# An antibody against the strand face of a DUF370 protein

The binder covers a largely hydrophobic stretch of β-strands, bordered by loops and lysine-bearing helices, on a DUF370 domain-containing protein from Bacillota.

Target sequence: MFLHLGADTVIPLRNVIAIFDLKIAGSAITEKYIKKVKSMNKTIDISDNNAKSFIITDQNVYLSAISSQTLKKRAGHIAVGDEEYGG

Starting antibody Fv: VH: EVQLVESGAEVKKPGSSVKVSCMASGGTFRRQQFSWVRQAPGQGLEWMGGIFAVHDLDNYAQKFQGRVTITADASTSTVYMELSSLRSEDTAVYYCARNYFSIGPDDSGYGLDVWGQGTTVTVSS VL: QSALTQPASLSGSPGQSITISCSGSSSNIGGYDYVSWYQQHPGKAPKLIIYDVSKRPSGVSDRLSGSKSGTTASLTISGLQAEDEADYYCSSVDESQRTVFGGGTKLTVL

In silico complex, binder last:
Amino acid sequence: MFLHLGADTVIPLRNVIAIFDLKIAGSAITEKYIKKVKSMNKTIDISDNNAKSFIITDQNVYLSAISSQTLKKRAGHIAVGDEEYGG
Amino acid sequence: EVQLVESGAEVKKPGSSVKVSCMASGGTFRRQQFSWVRQAPGQGLEWMGGIFAVHDLDNYAQKFQGRVTITADASTSTVYMELSSLRSEDTAVYYCARNYFSIGPDDSGYGLDVWGQGTTVTVSS
Amino acid sequence: QSALTQPASLSGSPGQSITISCSGSSSNIGGYDYVSWYQQHPGKAPKLIIYDVSKRPSGVSDRLSGSKSGTTASLTISGLQAEDEADYYCSSVDESQRTVFGGGTKLTVL
């Protein structure tokens, strides 16, 4: 099962750890996190300077122009693995 | 079921450092995020900082910036909190806690749903 | 000093309902729905009782409910029982995206 992040970018859904909205919970924390993962060469920016969401995966962090709400809806139409909070 | 077990009580002198450990069992460690919260005797809860275990994404309360370091070791499923330049005011119970976070049809949740038993750190001369 | 203000103490009789207030600002409670509540009995670790303003974790009694209006969050406990006697803390995320706690409310059941 895959999640489409925009800009022809598709990732395995099981790799998704967190999806932050840049306008709500994640914006200030996200700036610090983005700087850290950029220093490790683990940032993939597919937002074309219009980032709305910040996606943490096992290997990389994505910046997407698709809102976190839309991405979560896409994930909800596909069964989300137990790796998120499966206990 | 995630469970958190913290290291034993510590007695420290002013000016020294302490490193408290928190071993997590259950769930997938790298996919979890953790917080450290302290409670001085007779006082309320005070958030010190937290970490996403993946990519070591840490953040700290302003008050502790520069004195606290939070790290995660996936090979031992252990989170650490190190507090330096100890003062008597740092005498407290130190808790580790797991941040609840969910994705999918439900909205993202955020709360500290699993707590360690607490580690008493006493700073005295 | 707490960024979130709670009454220091409240009391009620068995069977009554009580509401614990948690006053913040537009930079925390007013801006985000990451409000949580914790119950702490003496000598024990805190326990999450409410998250995301009004959601209850599994195993938490439906006598406990949460809400918010503007910059104030509220925890209501109906049908008070002796076991509800504890310290209660609200928590939110502030404008700097850091977790903040209220000062705590000691609830006495008389």

All structures here are computed, as is every verdict on whether binding improves, weakens or holds; nothing is measured. Numbering runs sequentially along each chain. Binder residues are marked heavy or light, and each variant is compared with its parent, the best design so far.

## CDR-H2 and the light-chain rim

Heavy L57 rests against target Y33 and I56. What does heavy L57D do? It comes out far behind in the prediction, with no reliable pose. A carboxylate probably pays dearly for shedding water beside these hydrophobic side chains. Leucine stays.

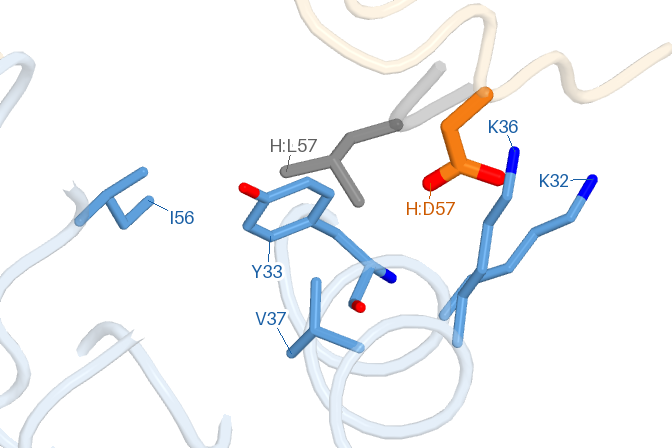
Heavy L57D near target Y33 and I56, with the old side chain gray, the new one orange and target residues blue. The close-ups each come from a single predicted structure, whose polar contacts are dashed; the discussion ignores those that don't recur across predictions.

Heavy V54 touches target I17 and D58, while light S96 grazes target I29. How does heavy V54T fare together with light S96F? The calculation disfavors the pair, and it is dropped. The pose is uncertain, and this variant alone cannot separate the two substitutions.

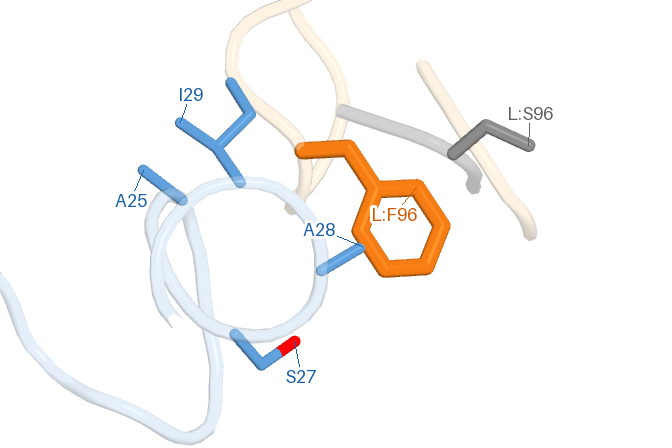
Light S96F, laid onto the parent's pose, near target S27 and I29.

Neither light E95 nor light R98 holds a steady contact. Do light E95D and R98A matter? Predicted binding is about unchanged, so the parent stays. In a shifted pose, light D95 brushes target S27 and A28, and light A98 brushes target I29. Heavy H55 gains a hydrogen bond to target K42 and heavy L57 reaches target V37, without evident net benefit.

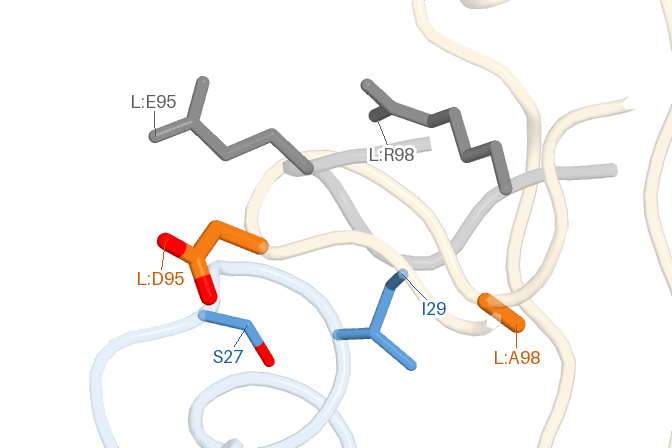
Light E95D and R98A near target S27 and I29.

What about light S96F alone, replacing the serine that grazes target I29? It comes out level in the prediction and is not kept. The ring lies against target S27, apparently adding little. This suggests that heavy V54T caused the earlier loss, perhaps by putting a hydroxyl beside target I17.

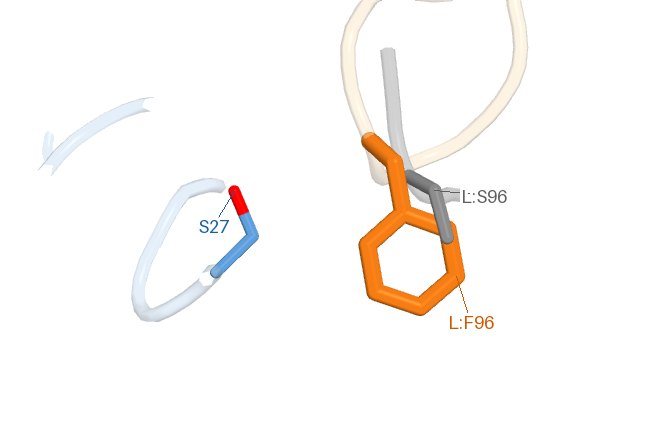
Light S96F beside target S27, with the parent laid onto the new pose.

## The tip of CDR-H2

Heavy H55 touches target K42 and Q59 and hydrogen-bonds to the backbone of target T57; heavy N59 skims target I29, K32 and Y33. What follows from heavy H55L with N59Q? The variant is less likely to bind, by the model, and is set aside without a dependable pose. Leucine cannot make histidine's side-chain hydrogen bond, though either substitution could be responsible.

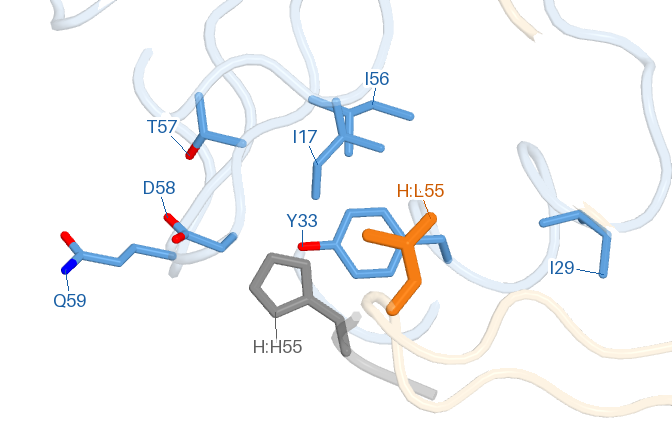
Heavy H55L near target I56, T57 and Q59.

And if heavy H55Y alone replaces that histidine beside target K42, T57 and Q59? This is expected to enhance affinity, and the variant becomes the parent. The pose shifts, and tyrosine settles against target V37, M40, I56 and V61 while hydrogen-bonding to the backbone of target T57, Q59 and N60. A ring with a polar tip seems to suit both parts of this pocket. Elsewhere, light Y34 meets target K72, and the losses include heavy D58's salt bridge to target K36.

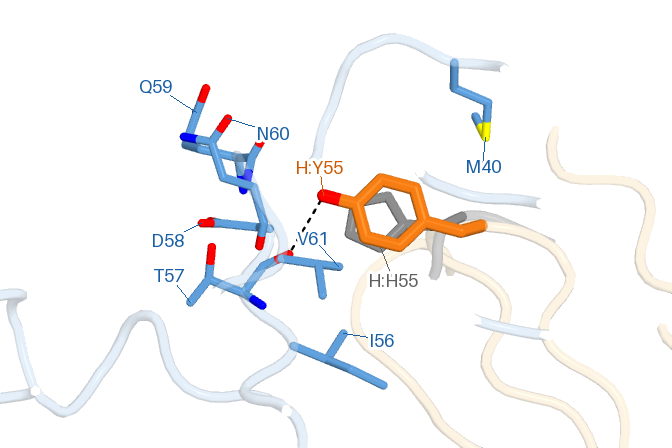
Heavy H55Y among target M40, I56, T57, N60 and V61.

## The target's strands and their flanks

Heavy F101 now covers target I17 and A18. How does heavy F101V compare? It comes out behind in the prediction, so phenylalanine stays. Valine keeps only target A18, the pose moves, and heavy Q33 loses its hydrogen bond to the backbone of target I17. Despite contacts gained elsewhere, the smaller side chain probably covers too little of the strand.

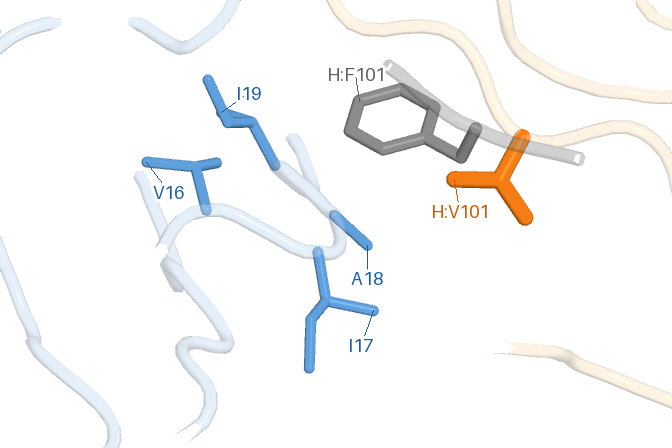
Heavy F101V beside target I17 and A18.

Heavy N59 leans on target I29, and light E95 on target I24. What happens with heavy N59A plus light E95M? The calculation strongly disfavors them, and both are discarded. Alanine may fall short of target I29, but without a trustworthy pose the cause remains open.

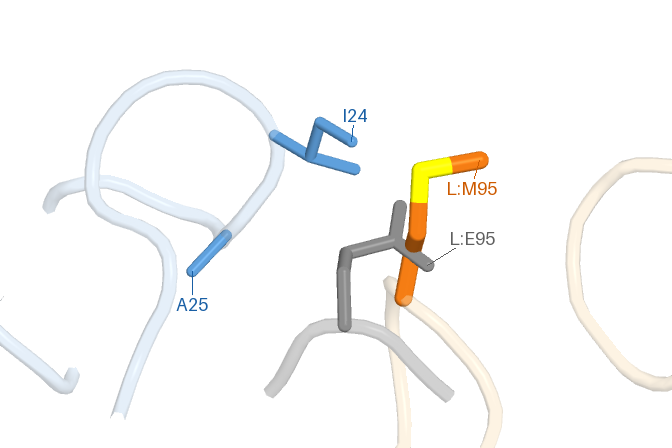
Light E95M, laid onto the parent's pose, near target I24 and A25.

Heavy V54 sits against target I17. What does a larger side chain, heavy V54Y, bring? It is predicted to destabilize the complex greatly, and valine remains. No clear pose emerges; plausibly the ring lacks room.

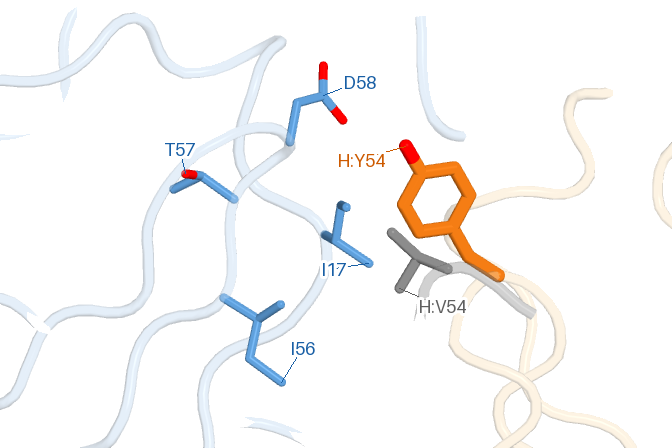
Heavy V54Y near target I17 and D58.

Heavy L57 touches target Y33, V37 and I56, and heavy F101 touches target I17 and A18. How do heavy L57D and F101Y fare together? They fall far behind in the prediction and are dropped, with no settled pose. The earlier aspartate result could account for this, leaving the tyrosine's effect unknown.

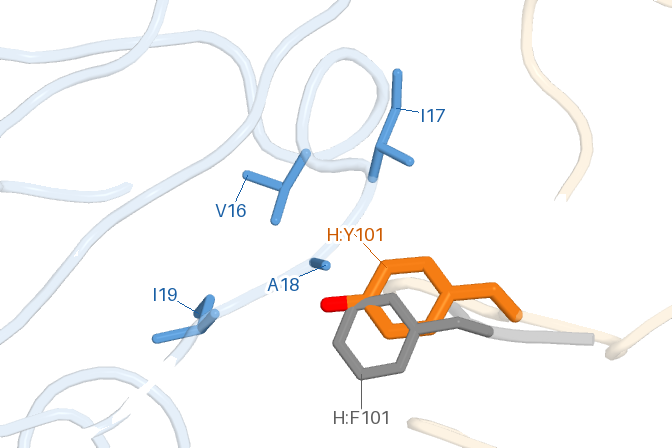
Heavy F101Y, laid onto the parent's pose, near target I17 and A18.

Heavy F52 spans target I17, A18 and F20, while the backbone of heavy D56 hydrogen-bonds to target K36. What of heavy F52E with D56K? By the model, this variant is much less likely to bind, and the parent stands. Its placement is uncertain. Glutamate on a hydrophobic patch and lysine near another lysine could each contribute.

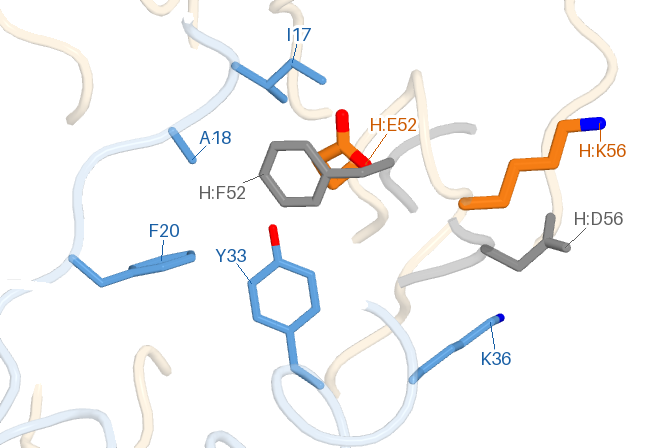
Heavy F52E and D56K near target I17, F20 and K36.

Heavy Y55 occupies the pocket lined by target V37, M40, I56 and V61. What does heavy Y55D do there? It is expected to reduce affinity sharply, so tyrosine stays. The model cannot place this variant reliably; presumably a short, charged side chain leaves the hydrophobic lining uncovered.

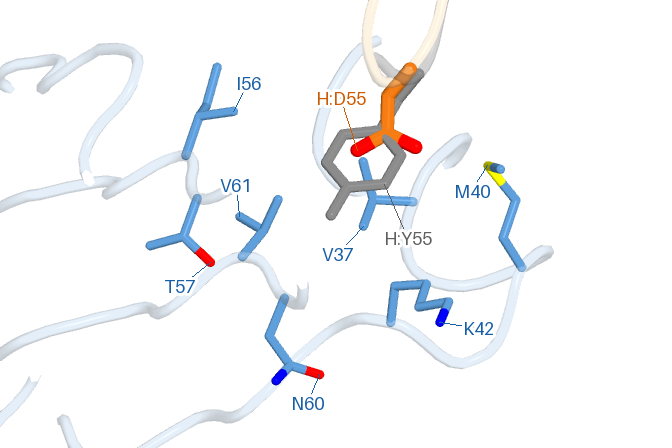
Heavy Y55D, laid onto the parent's pose, among target V37, M40, I56 and V61.

Heavy V54 and N59 contact target I17 and I29, respectively. What if both grow, through heavy V54I and N59R? The pair is heavily disfavored by the calculation and is not kept. Crowding at either site is possible, but there is no firm pose to show it.

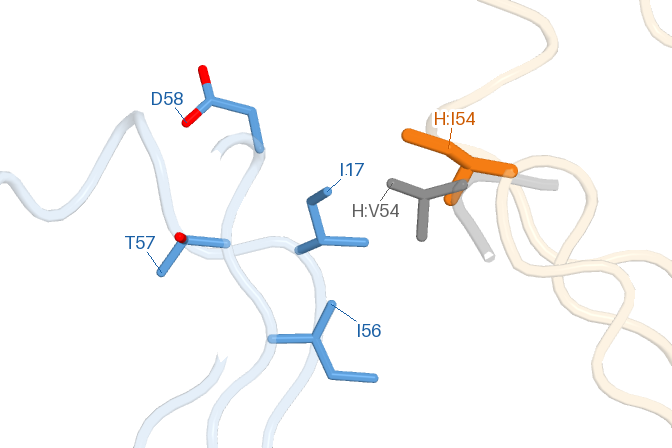
Heavy V54I near target I17 and I56.

## CDR-H3 and the target's helices

Heavy I103 touches target L13, V16, K72 and A75, while heavy G104 skims target L13, A75 and G76. What comes of heavy I103L with G104L? They are predicted to stabilize the complex, and this variant becomes the parent. Heavy L103 meets target L13, I19 and A75, heavy L104 lies against target L13 and R14, and heavy Y55 adds packing against target N60. Fuller hydrophobic cover around target L13 is a likely reason, though neither substitution can be credited alone.

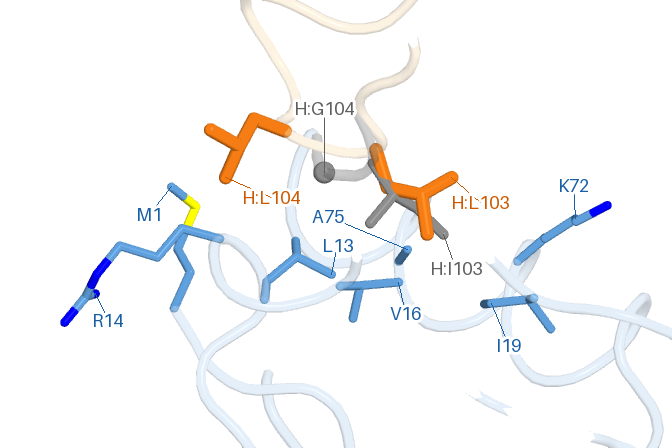
Heavy I103L and G104L near target L13, R14, I19 and A75.

## The CDR-H2 pocket and the polar edges

Heavy Y55 contacts target V37, M40, I56, N60 and V61. With CDR-H3 altered, what does the reversion heavy Y55H do? It comes out far behind in the prediction, and tyrosine is retained. Histidine returns to target K42, T57 and Q59, the pose shifts, and heavy L103 loses target L13. Tyrosine therefore seems to help seat the whole binder.

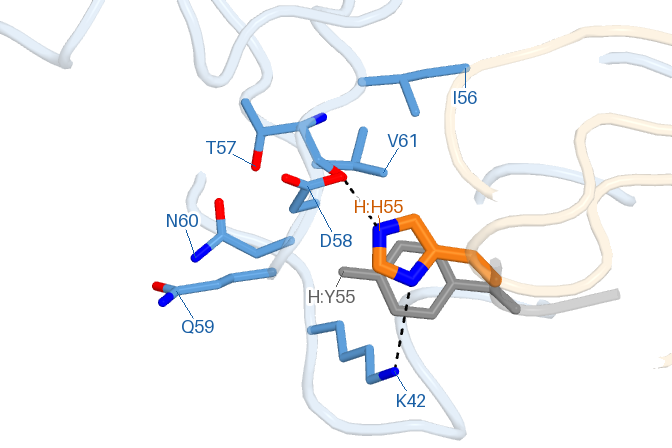
Heavy Y55H near target K42, T57 and Q59.

Light Y34 hydrogen-bonds to target K72, and light E95 grazes target A25. Do light Y34H and E95S change the picture? Expected affinity stays about the same, as does the parent. Histidine only brushes target K72, and serine skims target I24, A25 and G26, suggesting that the lost hydrogen bond contributes little.

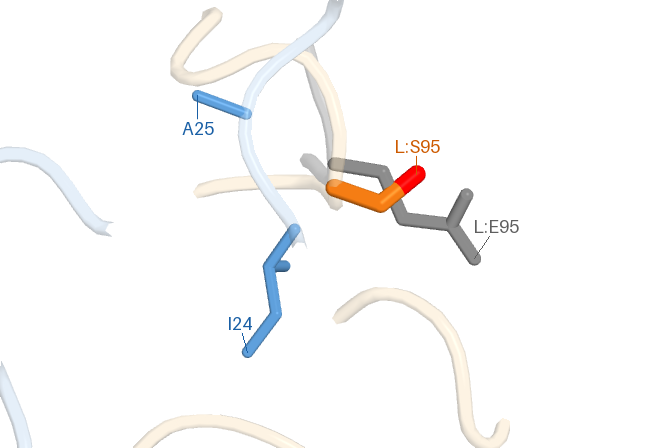
Light E95S near target I24 and A25.

Heavy D58 forms a salt bridge with target K32, and its backbone hydrogen-bonds to target K32 and Y33. How does heavy D58V fare? The calculation strongly disfavors it, so aspartate stays. Of those bonds, only the one to target Y33 survives. Although some contacts appear elsewhere, heavy L57 loses target V37 and heavy L103 loses target A75. The acid probably helps hold the loop against this lysine-rich helix.

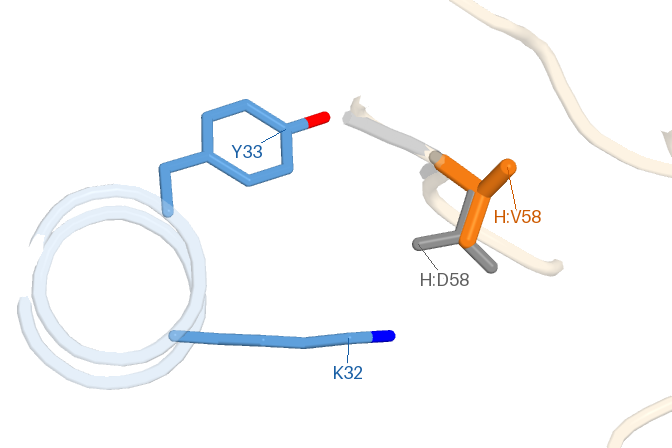
Heavy D58V beside target K32 and Y33.

## The whole interface

The best design carries heavy H55Y, I103L and G104L. It comes out far ahead of the start in the prediction, with moderate confidence in the modelled interface.

Its sequence: VH: EVQLVESGAEVKKPGSSVKVSCMASGGTFRRQQFSWVRQAPGQGLEWMGGIFAVYDLDNYAQKFQGRVTITADASTSTVYMELSSLRSEDTAVYYCARNYFSLLPDDSGYGLDVWGQGTTVTVSS VL: QSALTQPASLSGSPGQSITISCSGSSSNIGGYDYVSWYQQHPGKAPKLIIYDVSKRPSGVSDRLSGSKSGTTASLTISGLQAEDEADYYCSSVDESQRTVFGGGTKLTVL

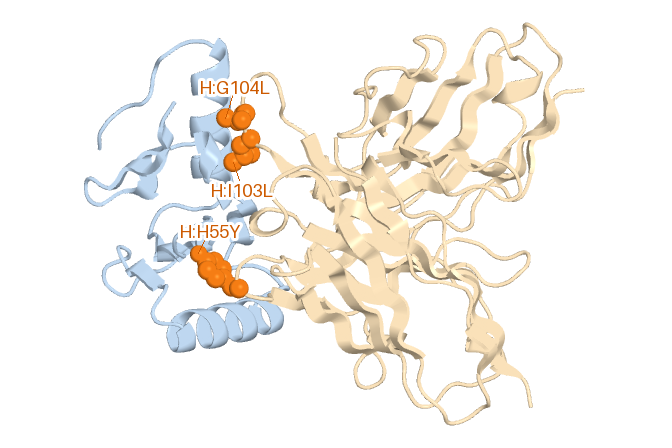
The final complex, with the target pale blue, the binder pale orange and the side chains that differ from the start as orange spheres.

What does this target want from a binder? The predictions favor an interface carried by the heavy chain, above all CDR-H2. They prefer tyrosine at heavy 55, joining hydrophobic packing to hydrogen bonds with the target backbone, alongside a compact valine at heavy 54, a nonpolar leucine at heavy 57 and an acid at heavy 58. Phenylalanines at heavy 52 and 101 cover the strand around target I17 and A18, though heavy 52 is never tested alone. Leucines at heavy 103 and 104 are favored as a pair around target L13.

The calculation disfavors charge on the hydrophobic patches, extra bulk at heavy 54, a smaller side chain at heavy 101 and loss of the acid at heavy 58. Substitutions confined to the light chain leave predicted binding about where it is.